Tuning a two-helix minibinder against a DUF2383 domain

The starting design is a 66-residue minibinder that lays two helices against a DUF2383 domain-containing protein from Alphaproteobacteria. Every structure and binding verdict here comes from computational prediction, not measurement.

Target sequence: MSNQSYTPDTAAADALETLHDRTVDVLAGFDTMVEKAEPEFLPLARRFQELHRRQSSEIAALLSVAGRSPGDDGTFMSTVNRAVVSLRAIFDKIDEDVIQQIESGEQNVIDAFDEAIAQPQPPEVATKLSELRQELVRLLEEARAATS

Starting binder: MSEKEREIRRKIRETGEILKKVLKAYEEEMKKIGEISPSDQELFLSKVEEAYSYALKKLKEIEEEQ

Structure prediction before any mutation:
Amino acid sequence: MSNQSYTPDTAAADALETLHDRTVDVLAGFDTMVEKAEPEFLPLARRFQELHRRQSSEIAALLSVAGRSPGDDGTFMSTVNRAVVSLRAIFDKIDEDVIQQIESGEQNVIDAFDEAIAQPQPPEVATKLSELRQELVRLLEEARAATS
Amino acid sequence: MSEKEREIRRKIRETGEILKKVLKAYEEEMKKIGEISPSDQELFLSKVEEAYSYALKKLKEIEEEQ
């Protein structure tokens, strides 16, 4: 029963779609960062990439149970995020000086988590969203500590 | 023309091509769906500002290096 689709509140499902879009869009940027990272930054860039790859898949599953069809490619912001990372690589290889930019971009994903959690989600969905949000915040804290 | 001057010109051209790609992505989305939400527009403008500011900062740093 809990694994079957349900009739969601429209605003709650819309917030999940936005969260999924934001996650897929930042993942596009991290794909490019992994391509261009300096060796000492590459492990951290991969951690963000792998986190968002897993989280986008988990959020897509929540959307499917809510009766929504998650997008495969994110929004036009995927193209924008890839391009902005490529722009940084014109001047320098991607290294830890990008952390402040990462924190700024991830705040948009955190805001989308918070909006989704604020909607009338089923309790198990709200719990899952809170767990995913916490994982992202912890990774950002680790990234900040590792580059200070 | 010096090597430094060639480097600056190349980086200006490459920056211009990427910023054009960013603006084109917005234009193509508008053609495709006819509107972009206020929140997506704000996110886009923030990214454009970030990209422009970064590029300008880096170009000035290269110019100041001797």

The binder covers a mostly hydrophobic stretch of the target, from Phe76 to Phe91. At one end, binder Tyr26, Glu29, Ile36 and Phe44 gather around target Phe76, while binder Asp40 forms a salt bridge with target Arg22. In the middle, binder Ile18 rests on target Ala83, Ser86, Leu87 and Ile90. At the other end, binder Lys11, Tyr54, Ala55, Lys58, Leu59 and Ile62 surround target Phe91.

Each step mutates the template, meaning the best design so far, and is judged against it. All mutations are in the binder.

Step 1. E29D+A51G shortens Glu29, which lies against target Phe76, and removes the methyl group of Ala51, which touches target Val84. Modeling suggests that the binder loses affinity, so the template stays. Asp29 still reaches Phe76, but Gly51 only grazes target Leu87. Glycine offers less packing surface and tends to destabilize helices, a plausible cost, although the two mutations cannot be separated here.

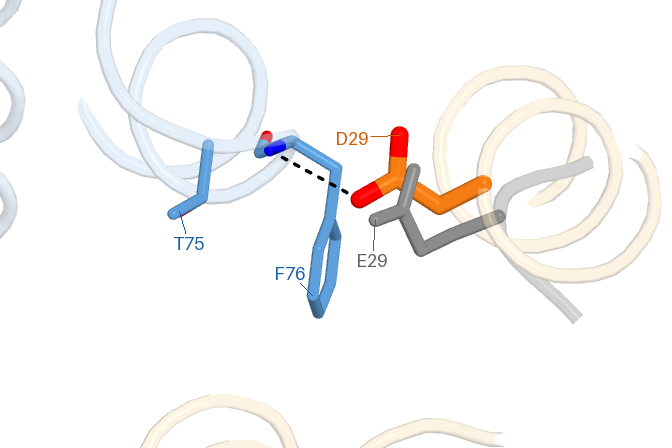
E29D beside target Thr75 and Phe76, with the old side chain in gray, the new one in orange and target residues in blue. Dashes in these pictures mark polar contacts in a single prediction; the text follows the consensus of the predictions, so the two can differ.

Step 2. K47A trims a helix 2 lysine that rests on target Met77 and Val80. For this variant, the interface is predicted to bind better, and it becomes the template. Ala47 keeps both contacts. Binder Ala25 and Val48 now reach target Phe76, and binder Phe44 reaches target Thr75, while a few contacts go, including the hydrogen bond from binder Lys11 to the backbone of target Ile90. A small nonpolar side chain probably lets the helix settle onto this greasy patch without having to accommodate a charge.

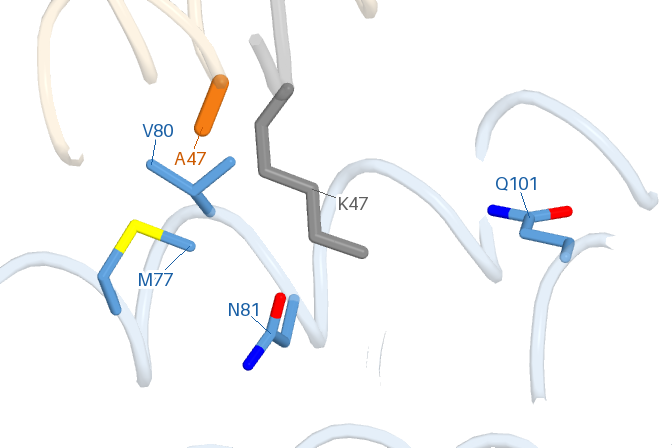
K47A with target Met77, Val80, Asn81 and Gln101.

Step 3. L59F puts an aromatic ring in place of a leucine that contacts target Phe91. The predicted call is essentially no effect on binding, and the mutation is not kept. Phe59 meets the same target ring, and contacts elsewhere are both gained and lost. Either hydrophobic side chain seems to serve.

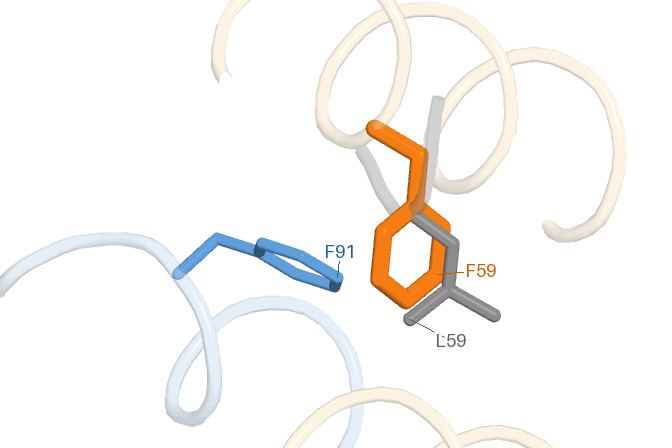
L59F next to target Phe91.

Step 4. A55Q places a longer, polar side chain where Ala55, in the current template, just brushes target Leu87. Modeling suggests a large loss of affinity. Gln55 finds no lasting partner on the target, and binder Phe44 and Ala47 lose hold of target Met77. The likely trouble is that there is little room here, so a larger residue disturbs how the whole helix sits.

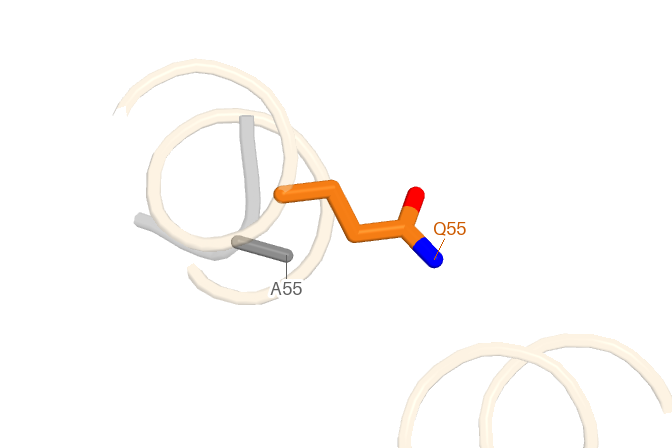
A55Q, with the old binder laid onto the new pose and no target residue near enough to draw.

Step 5. E14D+A55M shortens Glu14, which leans on target Ile90, and lengthens Ala55, at the edge of target Leu87. This variant is predicted to bind far worse. Asp14 keeps its contact and Met55 presses against Leu87, but binder Ala25 and Tyr26 come away from target Phe76. Crowding at position 55 would fit both this result and step 4, though Asp14 may share the blame.

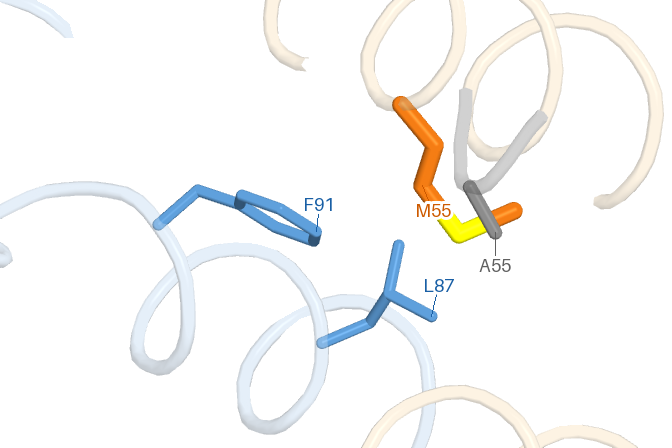
A55M near target Leu87 and Phe91.

Step 6. L43I swaps a leucine that touches target Met77 for its isomer. The prediction is sharply reduced binding. Ile43 has no stable contact with the target, and nothing else in the interface shifts to compensate. Isoleucine branches closer to the backbone, so it probably cannot reach Met77 the way leucine does. Equal size and hydrophobicity do not make two residues interchangeable.

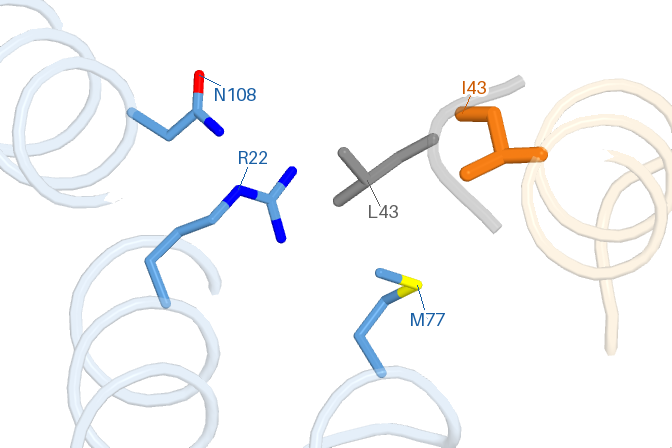
L43I with target Arg22, Met77 and Asn108.

Step 7. K58Y replaces a lysine with two jobs, lying along target Phe91 and forming a salt bridge with target Asp92. In the model, the binder loses much of its affinity. Tyr58 keeps the Phe91 contact but cannot make the salt bridge, and the distant one between binder Asp40 and target Arg22 also disappears. The positive charge beside Asp92 may help hold the binder in register.

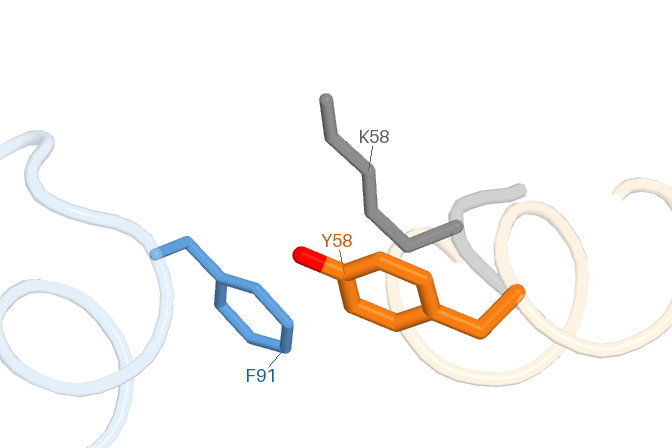
K58Y beside target Phe91, with the old binder laid onto the new pose.

Step 8. K11F+A55L changes Lys11, which contacts target Ile90 and Phe91, together with Ala55, which lightly touches target Leu87. The variant is expected to bind far worse. No reliable bound structure emerges, so there are no new contacts to interpret. Extra bulk at position 55 is again a suspect, but this pair cannot show which mutation is responsible.

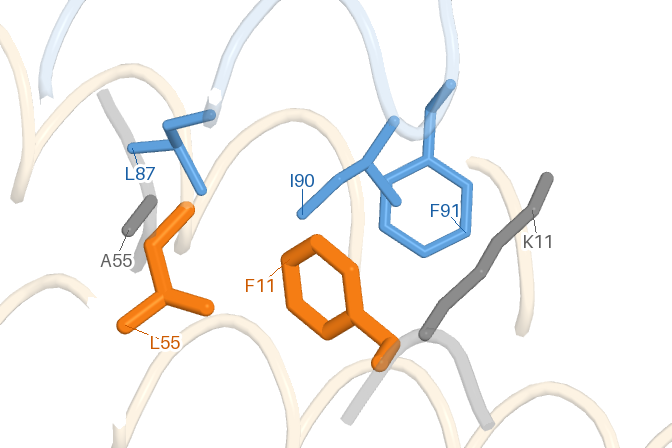
K11F+A55L with target Leu87, Ile90 and Phe91.

Step 9. T15W+Y26F greatly enlarges Thr15, which sits on target Leu87, and removes the hydroxyl from Tyr26, which sits on target Phe76. The predicted call is a steep drop in binding. Here too, the model cannot place the binder with confidence. Tryptophan may be too large for the space threonine fills, but that is a guess, since Tyr26 changes at the same time.

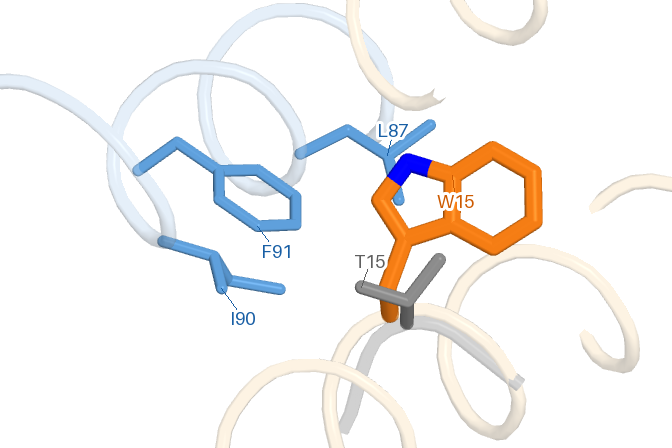
T15W near target Leu87, Ile90 and Phe91.

Step 10. E29H exchanges the glutamate beside target Phe76 for histidine. Modeling suggests that the binder retains about the same affinity, and the template is unchanged. His29 still touches Phe76, with a mix of gains and losses elsewhere. Glutamate, aspartate and histidine all make this contact, and a negative charge does not appear to be required.

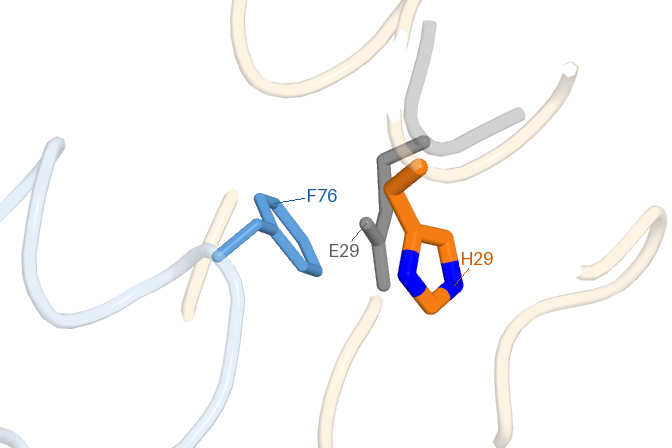
E29H next to target Phe76.

Step 11. F44L shrinks a phenylalanine that spans target Thr75, Phe76 and Met77. The resulting interface is predicted to bind much worse. Leu44 reaches only Phe76, and binder Ala25, Tyr26 and Val48 all lose that residue. The broad ring of Phe44 seems to organize the whole cluster around Phe76, something a smaller hydrophobic group fails to do.

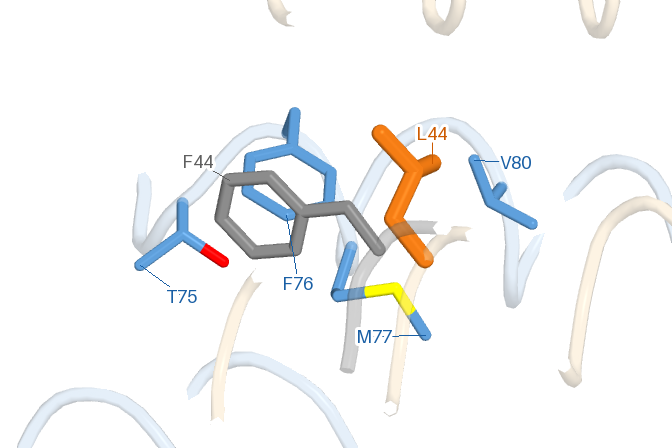
F44L with target Thr75, Phe76, Met77 and Val80.

Step 12. K58M substitutes an uncharged chain of similar shape for the lysine that contacts target Phe91 and Asp92. The prediction is greatly weakened binding. Met58 still lies on Phe91, but the bridge to Asp92 is gone, and a new one between binder Glu50 and target Arg88 does not make up for it. Because methionine mimics the nonpolar stem of lysine, this points to the charged tip as the missing piece.

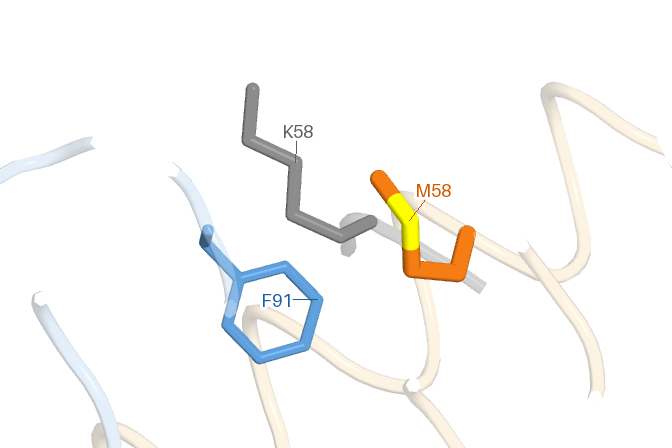
K58M beside target Phe91, with the old binder laid onto the new pose.

Step 13. K11F, this time alone, replaces the lysine resting on target Ile90 and Phe91. Modeling suggests that affinity falls a long way. Phe11 touches Phe91 but gives up Ile90. The flexible lysine may follow this surface better than a rigid ring can. Since K11F is costly by itself, step 8 says little about leucine at position 55.

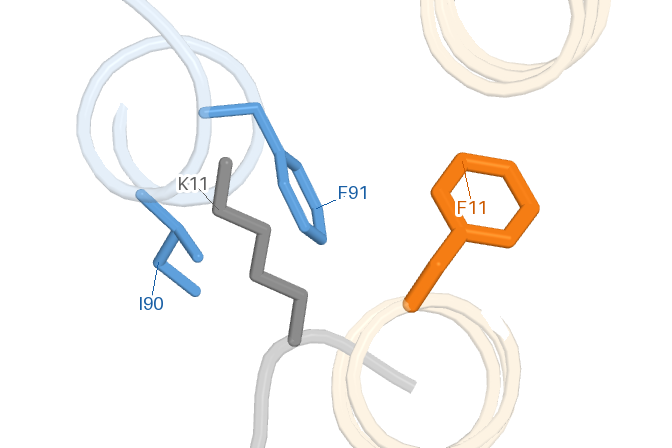
K11F with target Ile90 and Phe91.

Step 14. F44D puts a short, charged side chain in place of the ring covering target Thr75, Phe76 and Met77. This variant is predicted to bind far worse. Asp44 makes no lasting target contact, binder Leu43 moves from Met77 to Phe76, and binder Asp40 loses its salt bridge to target Arg22. As with leucine, the missing ring is the likely problem, probably compounded by a charge facing a nonpolar surface.

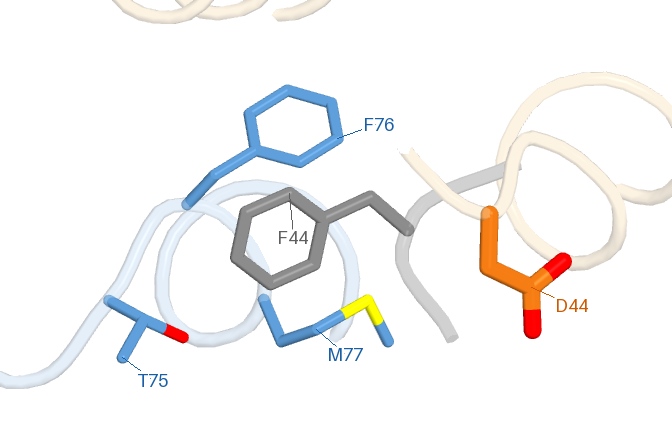
F44D with target Thr75, Phe76 and Met77.

Step 15. L45F+E49K changes two helix 2 residues, neither in steady contact with the target. The predicted call is enhanced binding, and the pair joins K47A in the template. Phe45 and Lys49 also stay clear of the target, so the contacts do not explain the gain. An effect on the binder's own packing or charge is possible, and neither mutation can be credited alone.

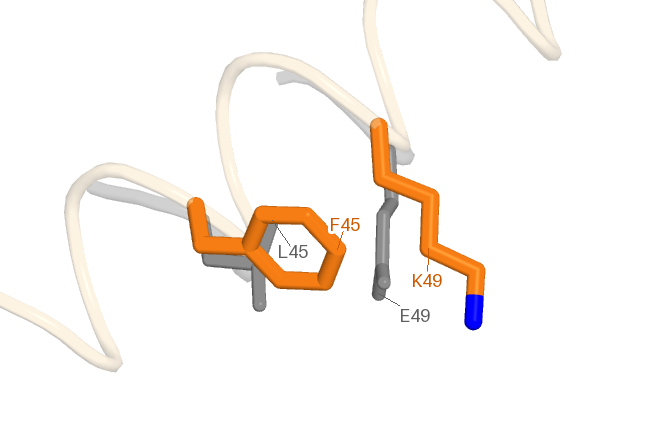
L45F+E49K, with no target residue near enough to draw.

Step 16. L19M+K58Y alters Leu19, which skims target Leu87, and Lys58, the partner of target Phe91 and Asp92. Modeling suggests a large loss of affinity. Met19 touches Leu87 just as lightly. Tyr58 lies against Phe91 and hydrogen-bonds to its backbone, but the salt bridge is missing. K58Y was already costly alone on the earlier template, so it is the likelier cause.

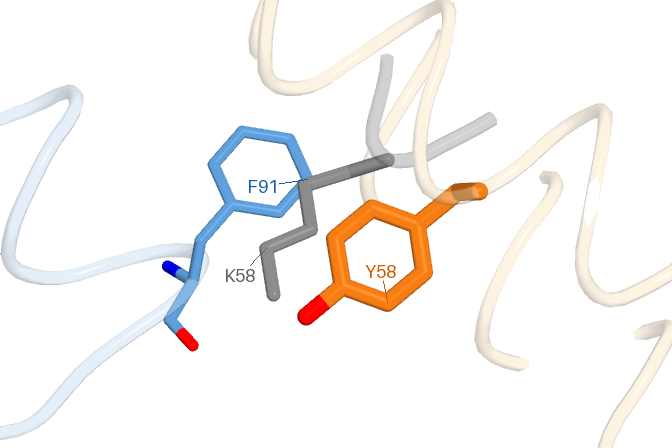
K58Y near target Phe91, with the old binder laid onto the new pose.

Step 17. K58E reverses the charge of the lysine that rests on target Phe91 and pairs with target Asp92. The interface is predicted to bind far worse. Glu58 keeps the Phe91 contact, but it cannot pair with Asp92 and may repel it. Tyrosine, methionine and glutamate all preserve the packing and all lose the salt bridge, which argues that the charge matters.

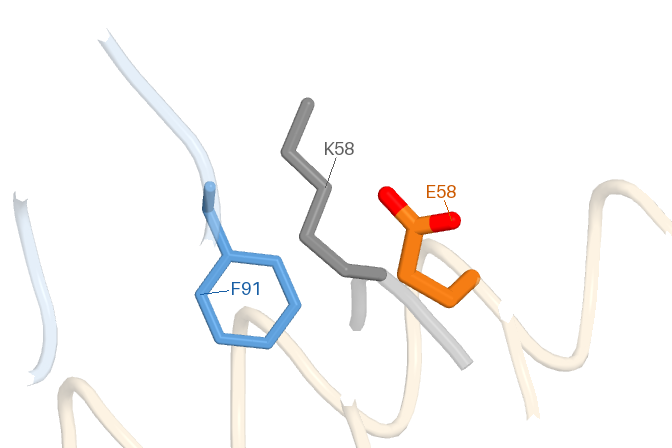
K58E beside target Phe91, with the old binder laid onto the new pose.

The best design overall comes from step 15 and carries L45F+K47A+E49K. It is predicted to bind far better than the starting design, and its interface is modeled with confidence.

Final binder: MSEKEREIRRKIRETGEILKKVLKAYEEEMKKIGEISPSDQELFFSAVKEAYSYALKKLKEIEEEQ

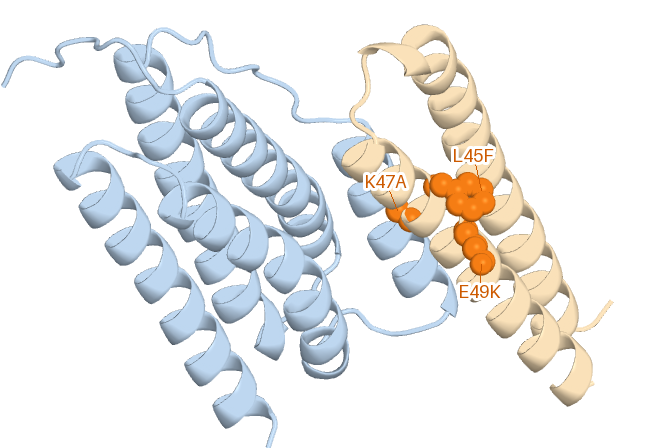
The final complex, with the target in pale blue, the binder in pale orange and the side chains that differ from the start as orange spheres.

The predictions favor a binder that grips both ends of the target's hydrophobic stretch. Around target Phe76 and Met77, they favor the phenylalanine ring at binder position 44, leucine rather than isoleucine at 43, and a small alanine at 47, facing Met77 and Val80. Around target Phe91, they favor lysine at binder position 58, where it can pair with target Asp92, lysine over phenylalanine at 11, and a small residue at 55. Binder Ile18, Tyr26, Asp40, Tyr54 and Ile62 also carry contacts, though none is tested alone.

There is some freedom at binder position 29, which accepts histidine, and at 59, which accepts phenylalanine. Away from the interface, Phe45 and Lys49 are favored as a pair. The predictions argue against shrinking Phe44, removing the charge of Lys58 or enlarging Ala55, and, less certainly, against glycine at 51 or tryptophan at 15.